# Fitting a nanobody to a helical face of ClpS

The surface we are looking at is mostly helical, with aromatic and aliphatic side chains set among polar ones. It belongs to a ClpS core domain-containing adaptor protein from Nitrospirota, and our sequence may be just one domain of that protein. The binder covering it is a nanobody of 114 residues.

Here is the target: MGPGTKTAERTRDSSYVVEPWNVILLNDEWHTFNEVILQLIKATRCSSKKASDIAWEVHTRGEAICYTGPKERCEHVAVILKEIDLGFRIERMA

And here is the starting nanobody: QVQLVETGGGLVQPGGSLRLSCTASGFTIINLIATWYRQAPGKQRELVAVIVPDGDSTNYTDSVRGRFTISRDNTKNMVYLQMNSLKPEDTAVYYCNVGPVTSWGQGTQVTVSS

Predicted structure:
Amino acid sequence: MGPGTKTAERTRDSSYVVEPWNVILLNDEWHTFNEVILQLIKATRCSSKKASDIAWEVHTRGEAICYTGPKERCEHVAVILKEIDLGFRIERMA
Amino acid sequence: QVQLVETGGGLVQPGGSLRLSCTASGFTIINLIATWYRQAPGKQRELVAVIVPDGDSTNYTDSVRGRFTISRDNTKNMVYLQMNSLKPEDTAVYYCNVGPVTSWGQGTQVTVSS
């Protein structure tokens, strides 16, 4: 009988859990509501309804989470938001 | 050639109603998001309402929720704002904005006065 027990459980302990990250869109007074919505759809591929709801929350509360996912995906979203100089931050959920 | 023209404003008593219209020309509003803004004298332009392309989702600023209704008629290339239970604080020039259009029309004046 060869060895090889327990390896999978130790590799799955905590070092492989990738916690999601948030992209947080910030309010500004320089873009129209429509410009923000169109860029959100481009960046996140969400529906018009979801983009409108996010933009509305940014307008009323000053900021809102516009995307949640792996860090690399959040960085890609941020690149697209930056194309028209939208303000944002990226932060780990935990 | 691309133009948004707002109409339907006027002088009305408190508690009254008006229906604003926004006519788009030079492009179709199908698949575009439409909004209404307003600007009172000495104040910044503020967002009032938004409607998504198919009309099944709307949002309103808190001060008008329950009193104003945004709607659209894509076949007529028009956006509307039904304003009920008007208050003096609704006095402003009202502007529509559709899709990526960045220019503003002249707007339509709404004056609510006793």

Numbering runs sequentially along each chain, with no antibody scheme. All the structures and effects on binding come from computation, and none has been checked by experiment.

At the outset, the nanobody's CDR1 and CDR3 loops meet the target around F33, N34, I37 and L38, while CDR2 reaches from F33 across to S48, K49, D53 and W56. The framework joins in, with binder L47 lying against target F33, W56 and H59, and binder Y37 hydrogen bonding to the backbone of F33.

Each step makes one swap in the best design so far, which we call the reference, and is judged against it.

## The aromatic patch around target F33 and W56

We begin with T35->S in the binder's CDR1, where threonine rests against target F33. The variant ranks lower, and the model cannot place it on the target with confidence. Serine keeps the hydroxyl but lacks the methyl group, which may be needed to fill the space beside the ring.

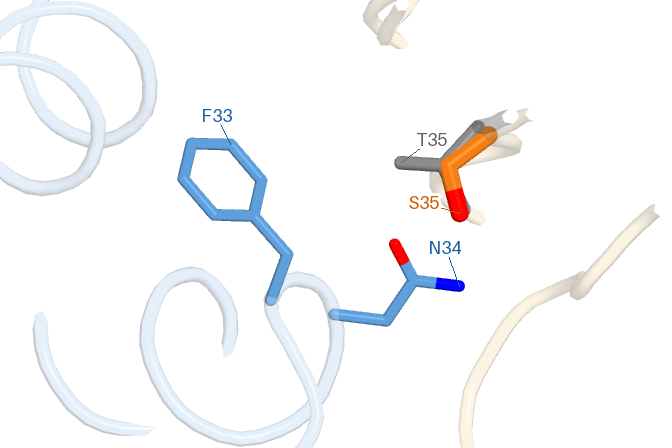
T35->S beside target F33 and N34, with the old side chain in gray, the new one in orange and target residues in blue. Each close-up shows one of several predicted models, with close polar atoms joined by dashes; only those that persist from model to model count as bonds in the text.

Next comes N59->Y in CDR2. This asparagine hydrogen bonds to target D53 and touches W56. The swap is predicted to be tolerated, ranking about level, so the reference stays. Tyrosine keeps both interactions and adds target S52, and binder W104 now meets T32. However, binder V52 and S57 lose touch with target S48 and K49, so gains and losses may cancel.

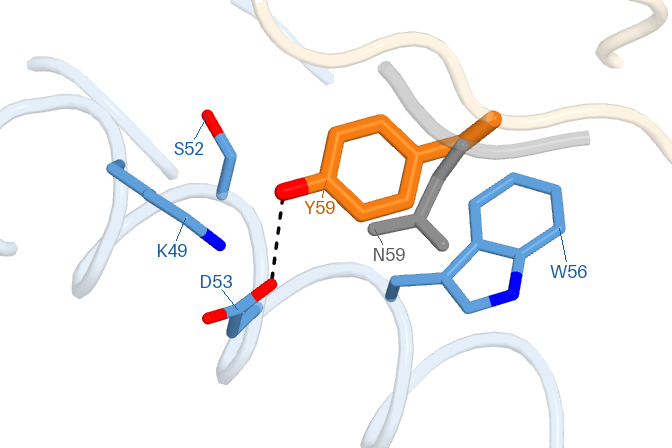
N59->Y with target K49, S52, D53 and W56.

Binder V50, also in CDR2, sits against both F33 and W56 of the target, and we try V50->R. This ranks far lower, with no dependable binding geometry. A long, charged side chain is probably hard to accommodate in a spot that a small hydrophobic one fills.

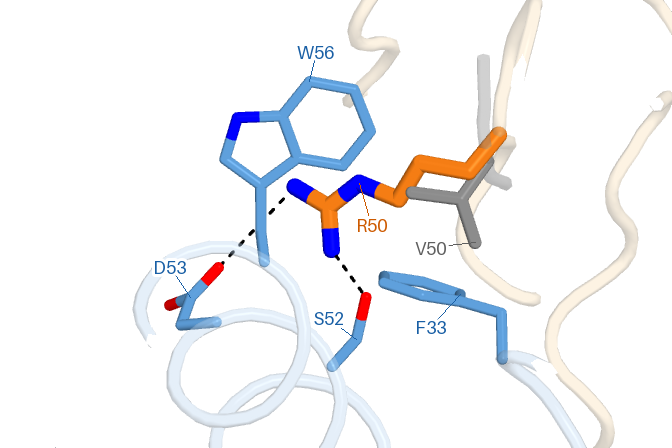
V50->R with target F33, S52, D53 and W56.

With T35->I we return to the binder threonine that touches target F33. The swap is predicted to be damaging, and the complex becomes uncertain. Isoleucine keeps the branching but is larger and has no hydroxyl, so either the bulk or the lost polarity could be responsible.

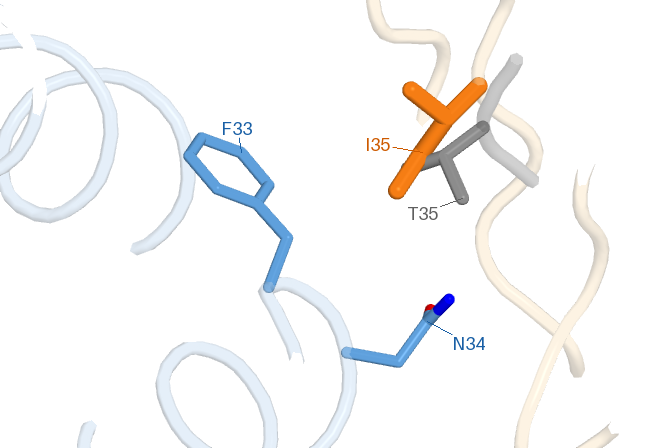
T35->I next to target F33 and N34.

## CDR1 and the edges of the interface

Binder I33 leans on target N34 and I37 and makes a backbone-mediated hydrogen bond with N34. The step here is I33->L. It ranks lower, and no reliable placement emerges. The two residues are isomers, which points to shape: branching right next to the backbone may matter here.

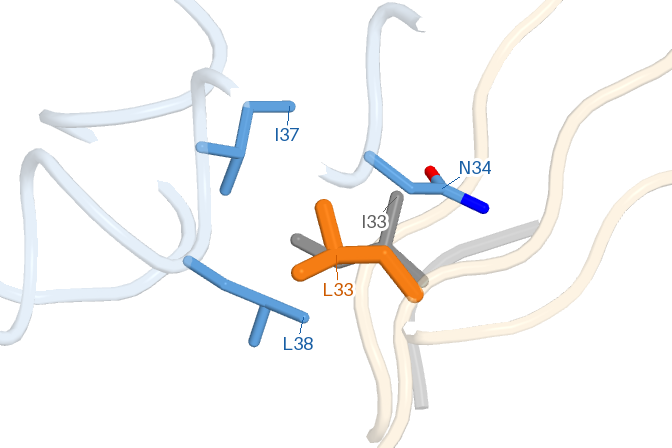
I33->L with target N34, I37 and L38.

D56->G removes a CDR2 side chain that has no lasting contact with the target. The ranking is essentially unchanged, and the swap is not kept. Glycine makes no contact either. The hydrogen bond from binder N59 to target D53 disappears, apparently at little cost.

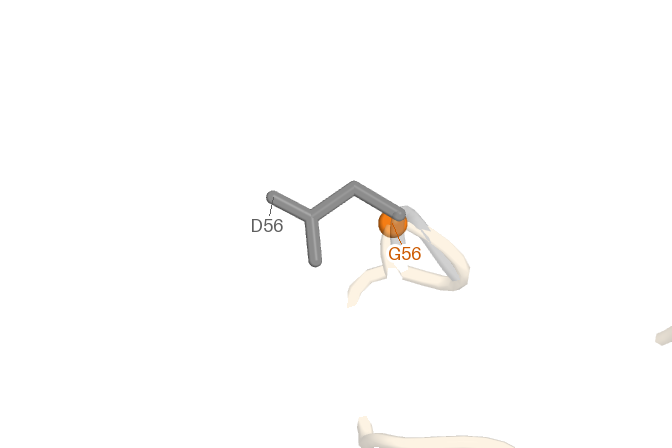
D56->G, with no target residue near enough to draw.

In CDR1, N31->G replaces another binder residue that stays clear of the target. This is predicted to be tolerated, with no real gain, and the starting design remains the reference. The glycine also stays clear. Once more the bond between binder N59 and target D53 goes, which suggests it contributes little.

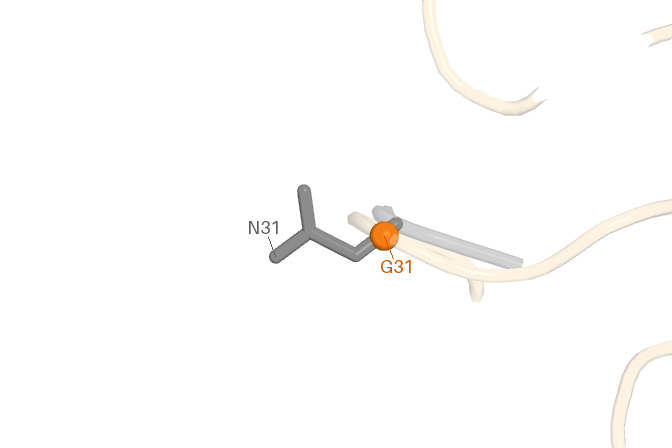
N31->G, with no target residue within drawing range.

## The hydrophobic contacts at target F33 and I37

Now T35->L puts leucine in place of the binder threonine against target F33. The result ranks lower, and the model is unsure where the nanobody sits. Like isoleucine, leucine adds volume and removes the hydroxyl, so a more hydrophobic neighbor does not seem to be what this ring needs.

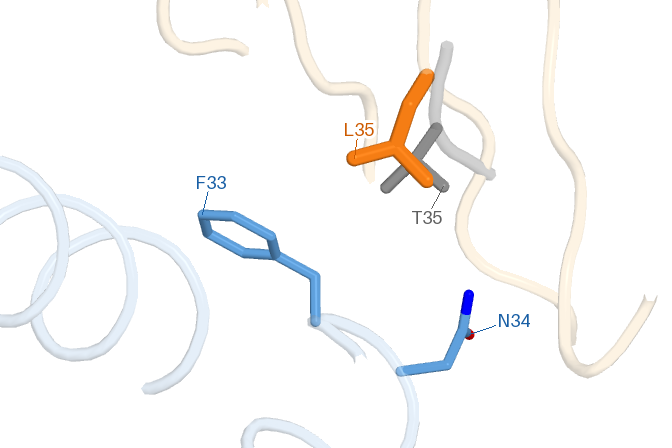
T35->L alongside target F33 and N34.

T35->Y offers that same target F33 an aromatic partner instead of threonine. The prediction is severely damaging, again without a trustworthy complex. Tyrosine has a hydroxyl, but carries it at the far end of a large ring. Taken together, the swaps here suggest a tight site that suits threonine's size and perhaps its close-in hydroxyl.

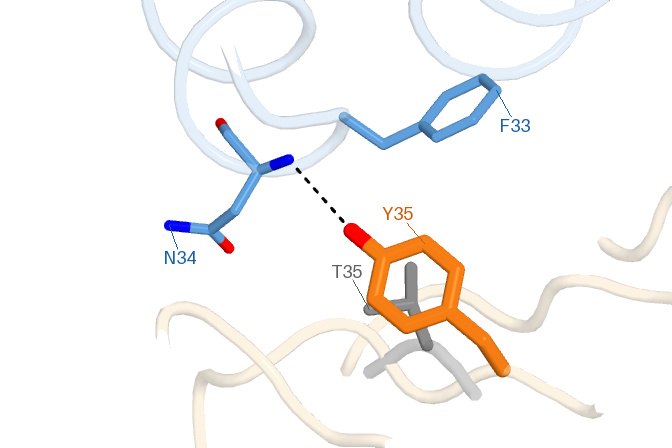
T35->Y with target F33 and N34.

I33->V shortens the binder isoleucine that contacts target N34 and I37. It ranks higher and becomes the new reference. Valine still rests on I37, but loses the packing and hydrogen bond with N34. Binder V52 also lets go of target S48, and the hydrogen bonds from binder N59 to D53 and from binder G99 to N34 are absent.

Those losses do not explain an improvement. One inference, consistent with the leucine result, is that this position prefers a compact residue branched at its beta carbon.

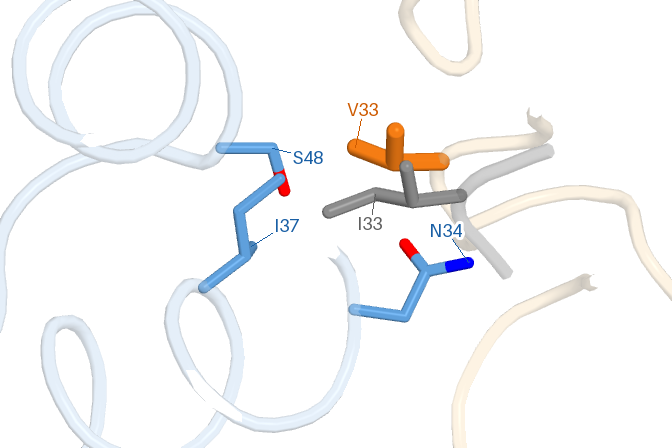
I33->V with target N34, I37 and S48.

With V33 in place, V50->I adds one carbon to the binder valine lying against target F33 and W56. Small as the change is, the design ranks far lower. Isoleucine still touches both rings, but binder T35 loses its contact with F33. The extra bulk may disturb the fit around that ring, and, as with arginine, there seems to be no room to grow.

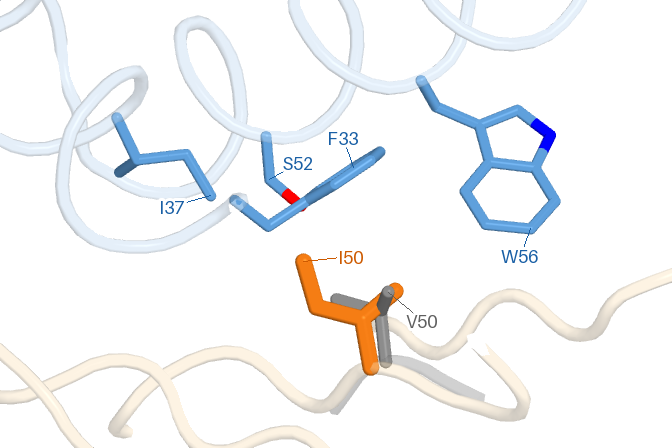
V50->I among target F33, I37, S52 and W56.

## CDR3 and target N34

In the reference, binder G99 only grazes target N34 and L38. We try G99->D. The swap is predicted to be highly damaging and leaves the binding geometry unresolved. Aspartate may crowd the target, or the loop may need a backbone shape that comes easily only to glycine.

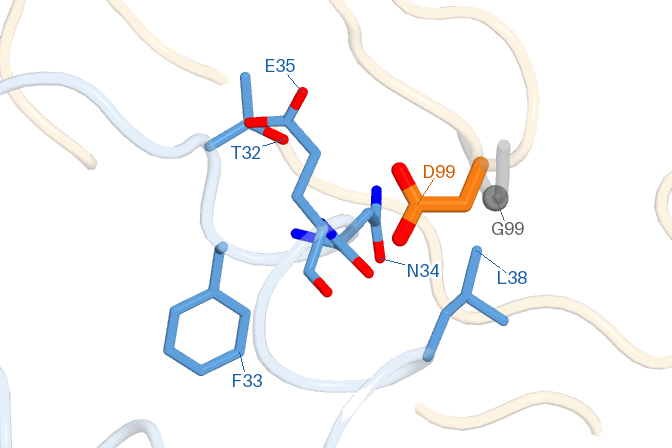
G99->D, laid onto the earlier design's pose, with target T32, F33, N34, E35 and L38.

G99->K brings the opposite charge to that glycine at the edge of target N34 and L38. It ranks far lower, and the model finds no convincing way to seat it. Since both charges fare badly, the likelier problem is adding a side chain or losing glycine's flexibility, although no neutral replacement is tested.

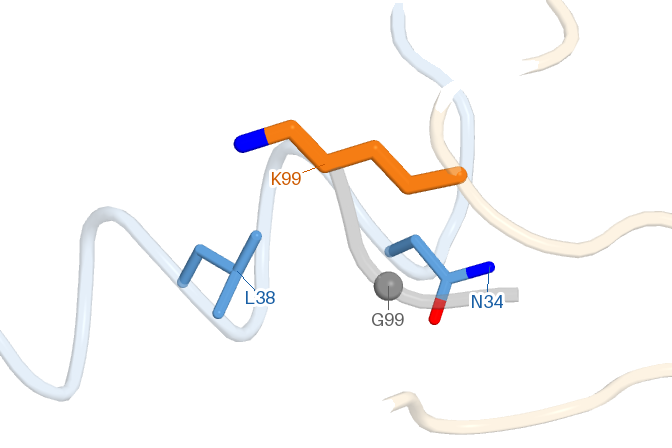
G99->K near target N34 and L38.

Binder N97 hydrogen bonds to target N34, both through a backbone group and between side chains. N97->L replaces its amide with a hydrocarbon of similar size. This is predicted to be advantageous, and L97 joins V33 in the reference.

Leucine gives up the side-chain bond, keeps the backbone one and settles against target T32. Meanwhile binder T35 gains a hydrogen bond to N34, and binder G99 recovers its backbone-mediated one. The likely lesson is that a polar side chain can be traded for hydrophobic contact when neighbors take over its hydrogen bonding.

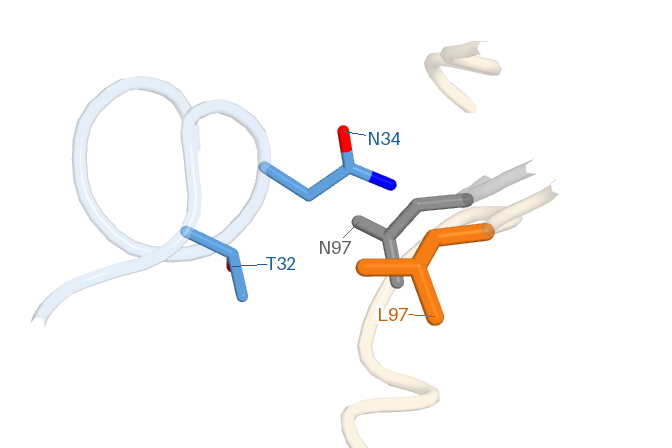
N97->L with target T32 and N34.

L97->F then enlarges this binder leucine, with its contact on target T32 and backbone bond to N34. Down it goes, ranking far lower. Phenylalanine still reaches T32, but both it and binder G99 lose their backbone-mediated bonds to N34, and binder T102 comes away from target E35. The ring is probably too bulky for CDR3 to lie close.

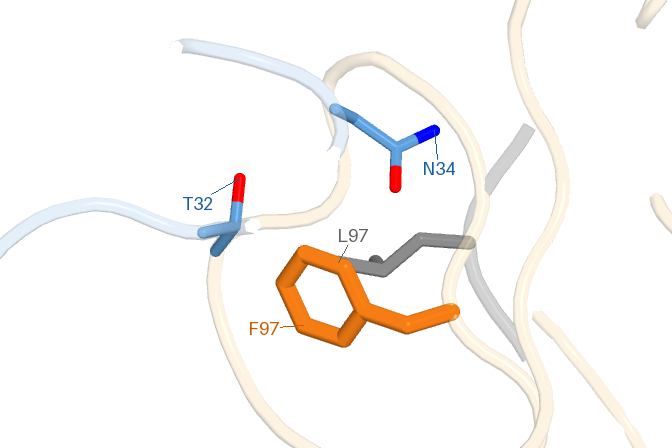
L97->F with target T32 and N34.

## The rim of the site

G55->D adds an acid at a CDR2 glycine that has no consistent contact with the target. The design ranks higher, so we carry D55 forward. The aspartate only brushes target K49, while its neighbor, binder D54, gains a hydrogen bond to target S48. Attraction to the lysine may help, as may a better-positioned loop, but the model shows no firm salt bridge.

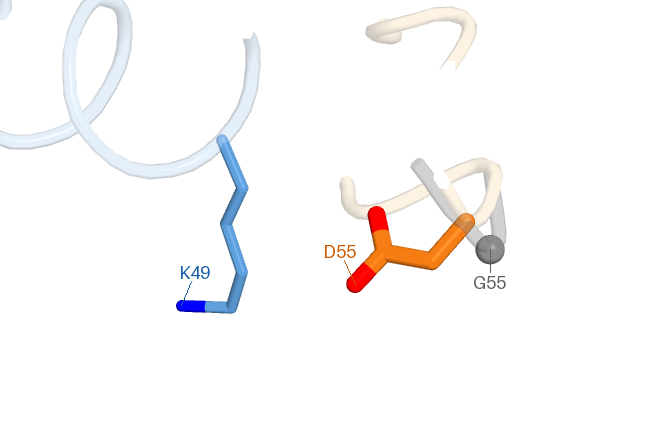
G55->D near target K49.

L32->T changes a CDR1 leucine that does not regularly touch the target. It is predicted to be damaging, and the reference stands. Threonine makes no contact either, yet binder P100 in CDR3 loses its hold on target L38. The leucine may support the loops from within the nanobody, though the contacts alone cannot establish that.

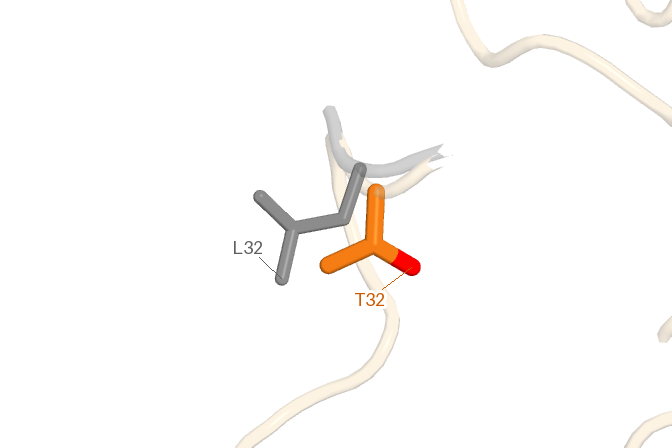
L32->T, with no target residue close enough to show.

## What this surface asks of a binder

The best design overall carries I33->V/G55->D/N97->L. It ranks far higher than the start, and its interface is modeled with confidence.

Its sequence is: QVQLVETGGGLVQPGGSLRLSCTASGFTIINLVATWYRQAPGKQRELVAVIVPDDDSTNYTDSVRGRFTISRDNTKNMVYLQMNSLKPEDTAVYYCLVGPVTSWGQGTQVTVSS

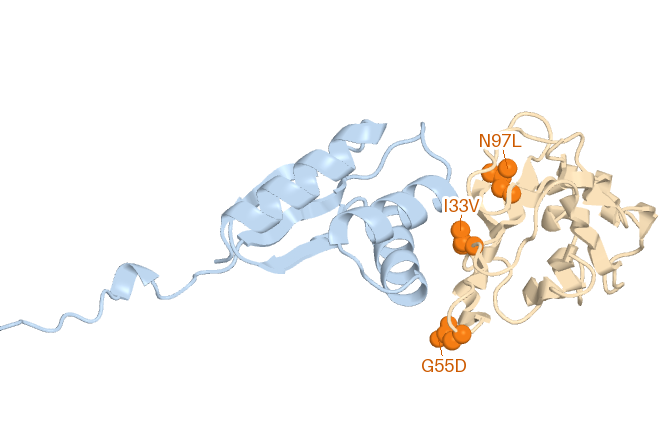
The whole final complex, with the target in pale blue, the binder in pale orange and the side chains that differ from the start as orange spheres.

The predictions favor a close fit around target F33 and W56. Binder T35 meets F33, V50 and framework L47 meet both rings, and framework Y37 bonds to the F33 backbone. Threonine at 35 and valine at 50 outrank every replacement tried, while L47 and Y37 are never varied.

Target N34 is the polar center, hydrogen bonding with binder T35 and, through backbone groups, with L97 and G99. Around it, the models prefer modest hydrophobic residues: valine at binder position 33 against target N34 and I37, and leucine at 97 against T32. Glycine at 99 appears to let CDR3 lie close, with binder P100 on target L38 and T102 on E35.

At the rim, binder V52, P53, D54 and S57 cover target S48 and K49, and an aspartate at binder position 55 is predicted to help. There is more freedom at binder positions 31 and 56, which accept glycine, and at 59, which accepts tyrosine.

The predictions argue against extra bulk at binder positions 35 and 50, serine at 35, leucine at 33, phenylalanine at 97 and either charge at 99. They also favor keeping binder L32, even though it makes no steady contact of its own. Above all, they favor compact side chains that fit the aromatic patch while leaving the hydrogen bonds to target N34 within reach.